User: The target is a PemK/MazF family toxin from a type II toxin-antitoxin system in Eubacteriales. Where does this 67-residue minibinder sit on it?

Target: MGRKNKNGRSRPHVNKYINQKGRLLHKQRTARTEKSAQKEALRQDIPQQETPQQLVQRFEIWFAELGDHYGSSVQSGSRPVLVISNDVANRFSSTLTVIPLTTVQKKLGLPTHIQIAEADCRMINDHAYLRNSVALAEQVTTIGKNALLNKLGSLTSTAKQREVEQAIAVFFNMGTADTITKKEARTW

Starting binder: PPSPARAFHQARFLQFMERRRAVLRRRGRDPRDREPGSIAAAIDMLRFLGFDPSPEERAVMLRLAAQ

The two are predicted to dock like this:
């Protein structure tokens, strides 16, 4: 199968050259100053799917700029948030409903505090993981999509997703809509 | 030249800084007056991704962000 090697079969050559050329192609666009070229090269490694205005889905974890919506809090700042609004709302609204994450491991017995580990998540790139995270469901809030900074990953554990949903239901003293549905299904 | 892993973390830091500066401007604030808070938040973001930069790595990222 490695026929045509003689002329057009420079695949190992092409692959090796493409690897080096790929680096050069990354720079072939412009001849910039060293400082500008270094900064531009770093930016070009950023995935486009991290654009916050394109697509935000439920259970994604983002860094977001909070604080402008809390008049009593003088603390404004960025922190990780877990998106909990449904994907229909996420698609058509300029706002999101989110739960903040913290690294503070206090009051873990509260039914509105959910521990989230790296194993519960798929991170944006590789072996990175969330460090000592607790989702604070009682601090649910609305933010604009334009307050999103960097995507960190997604909460993918279905067991943890259900824990988050139960924590929200507890905080709002919502009836067990799933339980009500199950009761109705059983009587039917 | 930084390693691929270090380049990835520098790119995440720069992206965070650019985005937070944009949010601050949209809210009528001068990003330069809030820069220490933005840097602290960007470092926290990297720590959430499992990267705790050394003082030397912070200095490089700060120099890049100042450009």
């Amino acid at each position: 199968m490695g026929r045509k090697n003689k002329n057009g079969r420079s695949r190992p050559h092409v692959n090796k050259y493409i690897n080096q050329k790929g680096r050069l192609l990354h720079k072939q666009r412009t001849a910039r100053t060293e400082k500008s070229a270094q900064k531009e090269a770093l930016r070009q490694d950023i995935p486009q799917q991290e654009t916050p205005q394109q697509l935000v889905q439920r259970f994604e974890i983002w860094f977001a700029e909070l604080g402008d919506h809390y008049g009593s809090s003088v603390q404004s700042g960025s922190r990780p948030v877990l998106v909990i609004s449904n994907d229909v709302a996420n698609r058509f609204s300029s706002t999101l409903t989110v739960i903040p994450l913290t690294t503070v491991q206090k009051k873990l017995g509260l039914p509105t505090h959910i521990q989230i580990a790296e194993a519960d998540c798929r991170m944006i790139n590789d072996h990175a993981y969330l460090r000592n995270s607790v989702a604070l469901a009682e601090q649910v809030t609305t933010i604009g999509k334009n307050a999103l900074l960097n995507k960190l990953g997604s909460l993918t554990s279905t067991a943890k997703q259900r824990e988050v949903e139960q924590a929200i239901a507890v905080f709002f003293n919502m009836g067990t809509a799933d339980t009500i549905t199950k009761k109705e299904a059983r009587t039917w | 030249p930084p390693s691929p892993a270090r380049a990835f973390h520098q790119a995440r830091f720069l992206q965070f800084m650019e985005r937070r500066r944009a949010v601050l401007r949209r809210r009528g604030r001068d990003p330069r007056d809030r820069e220490p808070g933005s840097i602290a938040a960007a470092i926290d973001m990297l720590r959430f991704l499992g990267f705790d930069p050394s003082p030397e790595e912070r200095a490089v990222m700060l120099r890049l962000a100042a450009q």

Expert: It covers target strands bearing F63, E65, S78 and N150, a helix bearing L42 and R43, and the loop around H127, mainly using its first two helices. All structures and affinity changes here come from computation, not measurement.

User: Binder R20, in helix 1, forms a salt bridge with target E65 and a hydrogen bond with S78. What does R20G do?

Expert: Predicted affinity is much lower, and the mutant cannot be placed reliably on the target. Glycine has no side chain to make either bond and may also loosen the helix. The starting binder remains the working design.

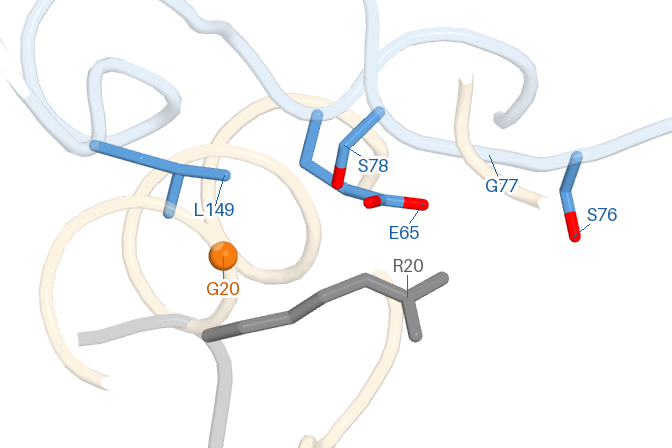
R20G is overlaid on the earlier pose near target E65 and S78, with the old residue gray, the new one orange and target residues blue. Dashes in these pictures mark polar contacts in a single prediction; the text goes by what most predictions agree on, which may be fewer bonds.

User: What about R27L? That helix 1 arginine only grazes target E65, L66 and A147.

Expert: It is expected to reduce affinity greatly, and no dependable pose emerges. Such light contacts hardly explain the loss, though a positive charge may matter near acidic target E65 and D68.

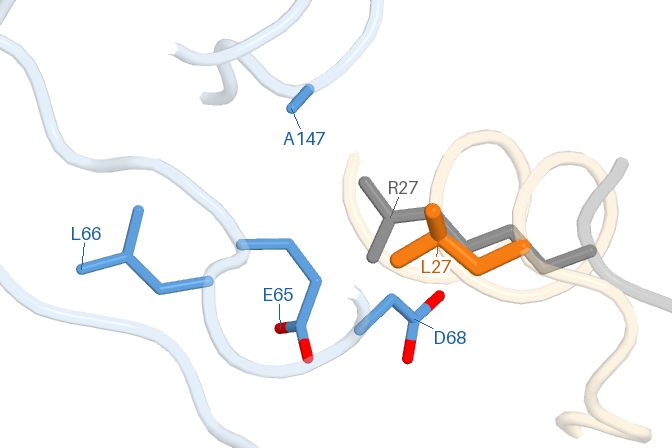
R27L is overlaid on the earlier pose beside target E65, L66, D68 and A147.

User: R20L+D44Q replaces the arginine bonded to target E65 and S78, plus a helix 2 aspartate that brushes target F63. How does it fare?

Expert: Predicted affinity decreases sharply, leaving the binding arrangement uncertain. Leucine suits helices, so losing arginine's polar bonds is a plausible cause shared with R20G, although D44Q could contribute.

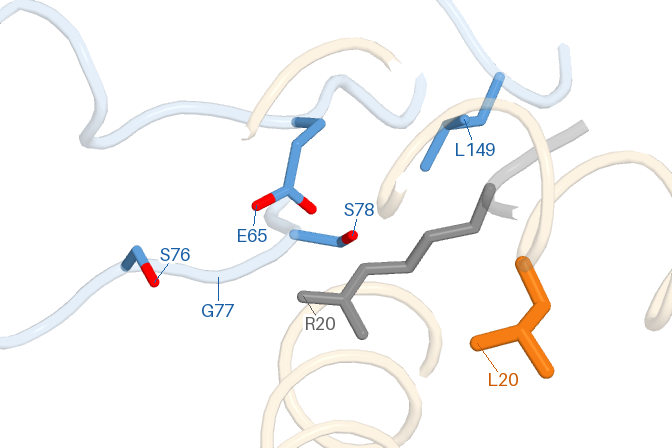
R20L is superimposed on the earlier pose near target E65, S78 and L149.

User: Binder H9, in helix 1, has no consistent target partner. What happens with H9F?

Expert: Predicted affinity increases. F9 rests against target H127, and binder F16 gains a backbone hydrogen bond with target N150. The nonpolar ring probably extends the packed surface toward the target loop. H9F enters the working design.

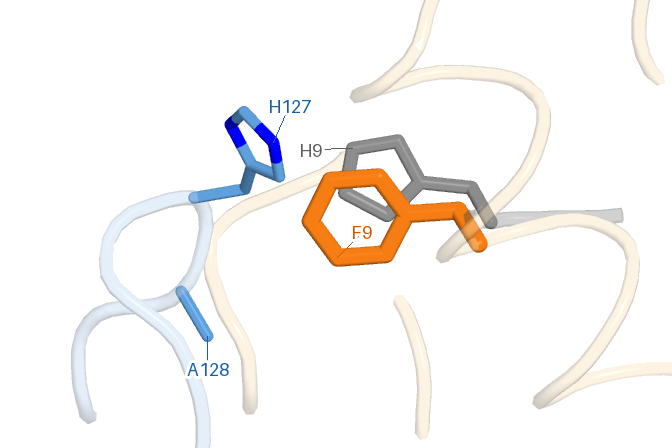
H9F is shown with target H127 and A128.

User: In helix 1, A7 skims target L42, while R26 lies against target N146 and hydrogen-bonds to its backbone. What about A7F+R26Q?

Expert: This mutant has far lower predicted affinity. F7 finds no steady partner, and Q26 scarcely reaches N146. The binder shifts: its R19 gains a bond to the target L148 backbone, but its Q15 and F16 lose their hydrogen bonds with target N150. Either the bulky ring or the missing arginine could be responsible.

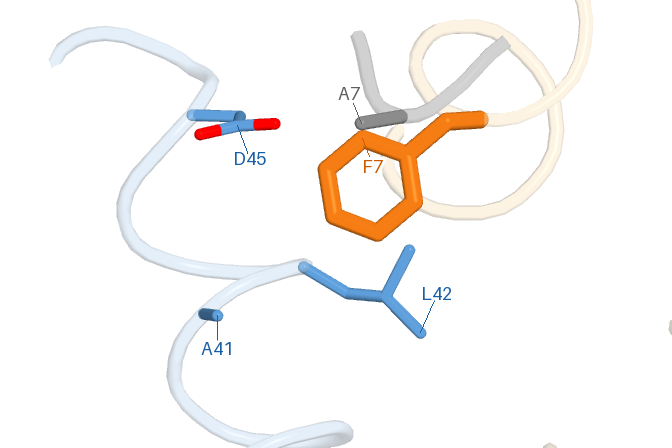
A7F appears beside target A41, L42 and D45.

User: And F9M+Q15K? Binder F9 touches target H127, and Q15, also in helix 1, contacts target I46 and hydrogen-bonds to N150.

Expert: The pair is expected to reduce affinity substantially. M9 has no stable contact, and K15 only brushes target E50 and N150. The pose moves, and binder R12 and F16 lose their backbone hydrogen bonds with N150. Lost ring packing and a disturbed fit around N150 may both count.

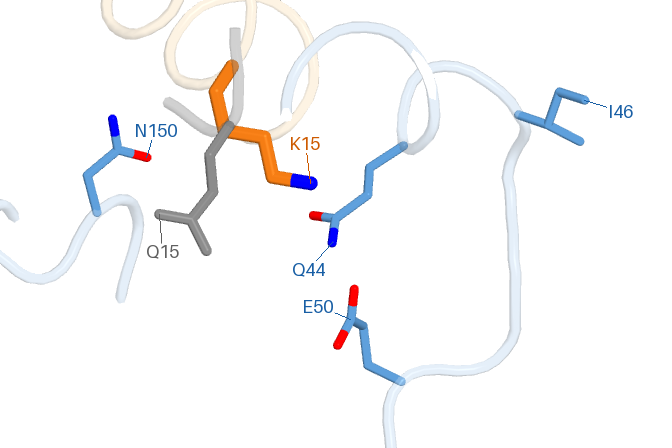
Q15K is shown among target I46, E50 and N150.

User: Binder E18 in helix 1 pairs with target R43. L49 in helix 2 nestles against target A128 and L152, sharing a backbone hydrogen bond with Y129. What does E18D+L49P do?

Expert: Predicted affinity decreases greatly, with no trustworthy pose. Proline cannot donate a backbone hydrogen bond and may distort the helix, while the shorter aspartate may fall short of R43. This mutant cannot separate those effects.

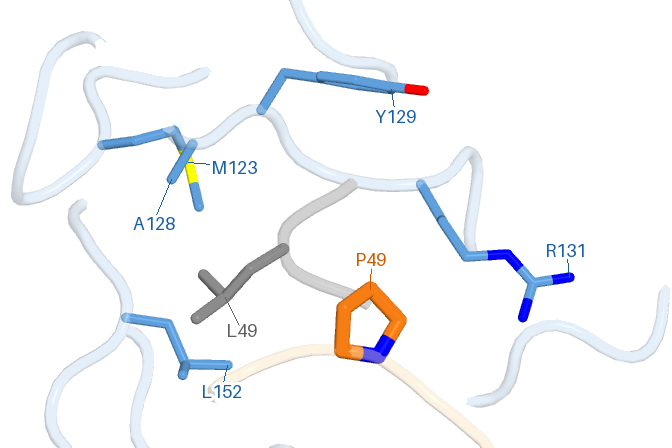
L49P is overlaid on the earlier pose near target A128, Y129 and L152.

User: M45, in binder helix 2, sits against target F63 and L152. How does M45L compare?

Expert: Predicted affinity is much lower. L45 touches target F63 and N150 but misses L152, as binder F48 now does too. Binder F16 gains contact with target S78 but loses its backbone bond with N150. Branched leucine apparently fits this hydrophobic patch less well than flexible methionine.

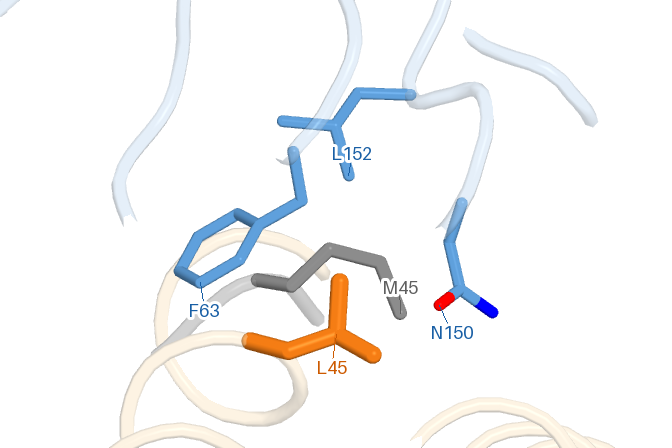
M45L is drawn with target F63, N150 and L152.

User: What about R6E+A7L in helix 1? R6 has no regular target contact, and A7 just reaches target L42.

Expert: Together they are expected to enhance affinity, and both join the working design. E6 still has no steady partner, and L7 only grazes L42. Elsewhere, binder L64 meets target L42, and binder L64 and A66 gain backbone hydrogen bonds with target K39. The benefit may be indirect, through the seating of helix 3, and cannot be assigned to either replacement.

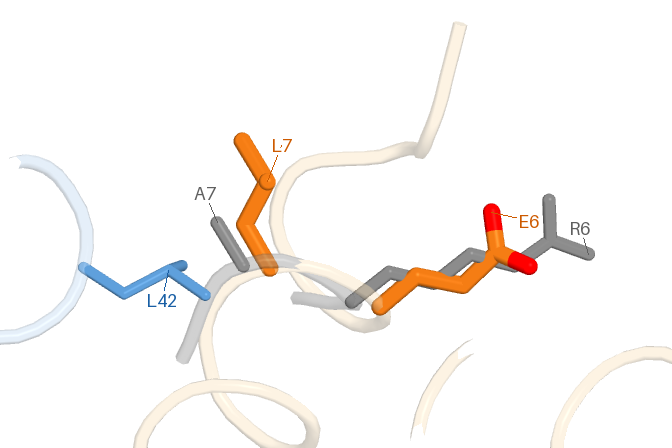
R6E+A7L is shown with target L42.

User: Binder R12, in helix 1, has a salt bridge with target E50 and a backbone hydrogen bond with N150. What follows from R12M?

Expert: Predicted affinity is higher. M12 gives up the salt bridge but keeps the backbone bond and settles against target I124 and N150. Binder M45 also reaches N150, while the bonds to target K39 and binder Q10's contact with target L42 disappear. The new packing probably outweighs these losses, and the working design takes on R12M.

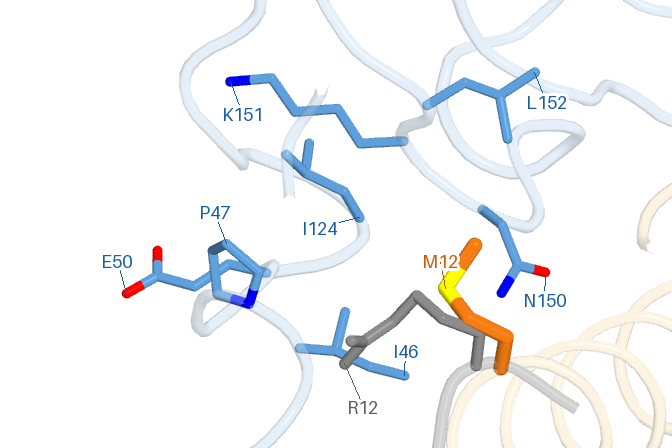
R12M appears among target E50, I124, N150 and L152.

User: In helix 1, P4 lightly touches target H127, and E18 has its salt bridge with target R43. What does P4E+E18W give?

Expert: Predicted affinity is about the same, so neither replacement is kept. E4 still brushes H127, and W18 has no lasting contact. The pose shifts, and binder Q15 hydrogen-bonds to the target L149 backbone instead of N150. The R43 bridge seems dispensable here, which casts more suspicion on proline in E18D+L49P.

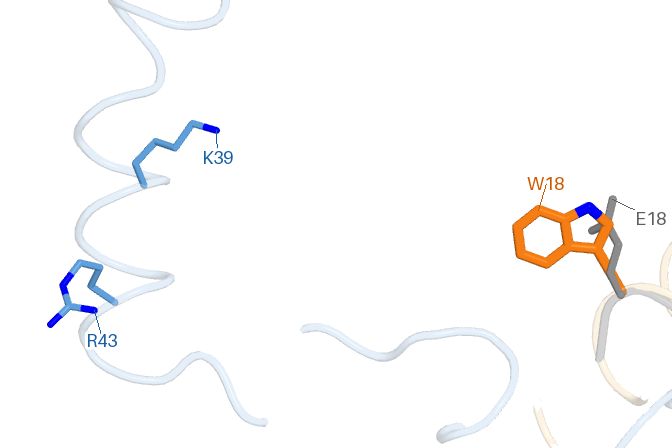
E18W is shown near target K39 and R43.

User: Binder M12 lies against target I124 and N150. What about M12K?

Expert: Predicted affinity decreases steeply. K12 keeps the I124 contact and the backbone bond, but neither it nor binder M45 packs against N150, and binder F8 loses target A128. Lysine probably brings charge into a partly buried spot without the salt bridge that arginine makes.

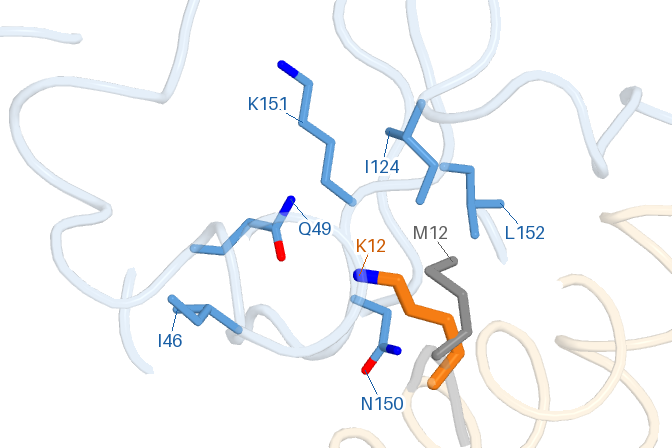
M12K is drawn beside target I46, I124 and N150.

User: And M12L, replacing that same methionine between target I124 and N150?

Expert: Predicted affinity is lower, though the drop is smaller than with lysine. L12 touches N150 but loses I124 and the backbone bond, and binder F8, R26 and F48 also shed some packing. Hydrophobicity alone seems insufficient without methionine's reach, so M12 stays.

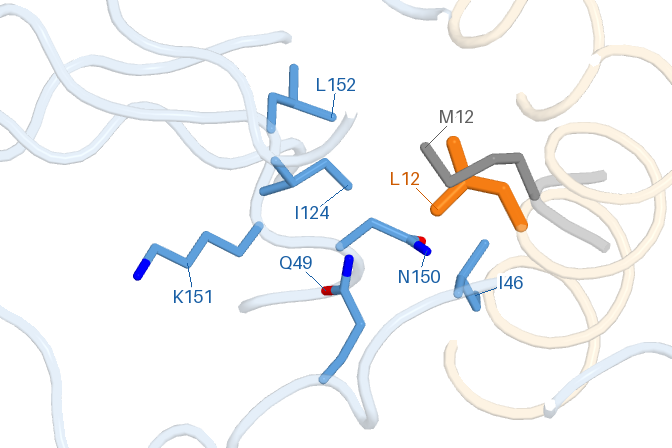
M12L is drawn beside target I46, I124 and N150.

User: Binder D44 in helix 2 makes only glancing contact with target F63. What does D44E do?

Expert: Predicted affinity is essentially unchanged, and the working design keeps D44. E44 is just as peripheral and carries the same charge, which probably explains the tolerance. Binder Q15 loses its hydrogen bond to target N150 without evident cost.

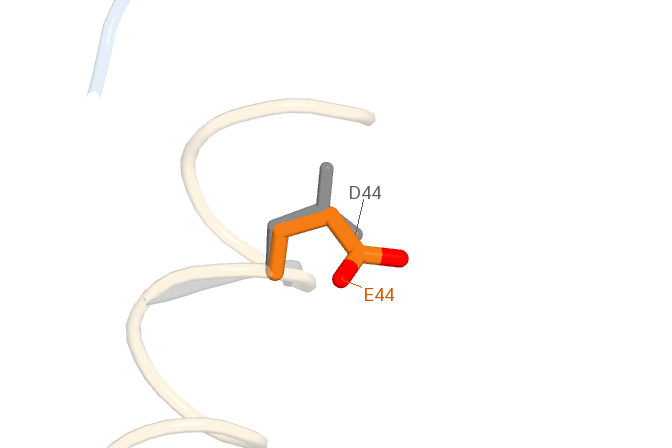
D44E is shown with the earlier binder overlaid on the new pose and no target residue near enough to draw.

User: R34, in binder helix 2, forms a salt bridge with target D68. How does R34N fare?

Expert: Predicted affinity holds about level, so R34 stays. N34 has no steady target contact. The lost bridge may add little because it is exposed to water, or because binder R29 also pairs with D68.

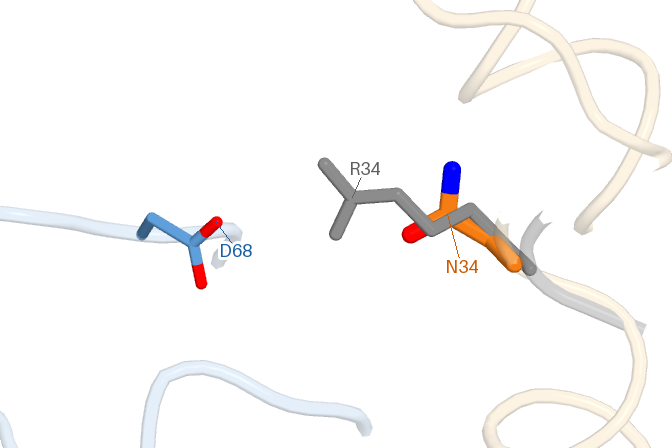
R34N appears with target D68.

User: Binder F8 in helix 1 contacts target I124, N125, H127 and A128, while A41 in helix 2 skims target F63 and S78. What about F8M+A41K?

Expert: This mutant is expected to reduce affinity. K41 meets S78 and hydrogen-bonds to its backbone, but M8 retains only N125 and H127. Binder M12 loses packing against target N150, binder F48 loses target F63, and binder Q15's hydrogen bond moves to the target L149 backbone. Removing the broad ring may cost more than lysine adds, or lysine may itself disturb the fit.

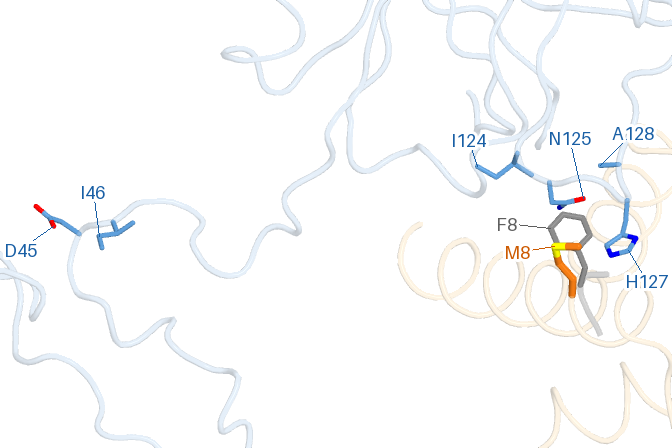
F8M is shown with target I124, N125, H127 and A128.

User: Which design comes out best overall?

Expert: It is the working design carrying R6E+A7L+H9F+R12M. Its predicted affinity is much higher than the starting binder's, and its interface is modelled with confidence.

Final binder: PPSPAELFFQAMFLQFMERRRAVLRRRGRDPRDREPGSIAAAIDMLRFLGFDPSPEERAVMLRLAAQ

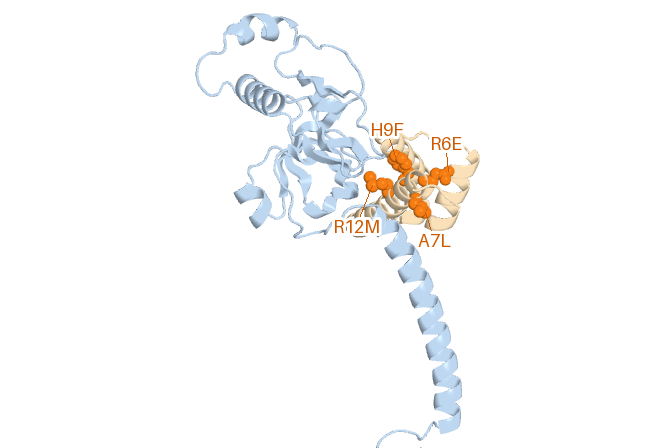
The final complex shows the target in pale blue and the binder in pale orange, with the R6E+A7L+H9F+R12M side chains as orange spheres.

User: What does this target want from a binder?

Expert: The predictions favor well-fitted nonpolar side chains: phenylalanine at binder position 9 against target H127, methionine at 12 spanning target I124 and N150, and methionine at 45 over target F63 and L152. Binder F8 and L49 appear to suit the target loop around A128, though they change only alongside other replacements, as do the favorable E6 and L7. Binder F16 and F48 make broad aromatic contacts around target F63 but are untested.

Near target E65, the predictions favor arginine at binder positions 20 and 27. Keeping binder Q15 by target N150 and binder R26 by target N146 also looks prudent, on less direct evidence. The salt bridges from binder E18 and R34 seem more negotiable.

They disfavor removing the arginines near E65, putting lysine at binder position 12, swapping methionine at 12 or 45 for branched leucine and, probably, placing proline at 49, where binder and target backbones meet.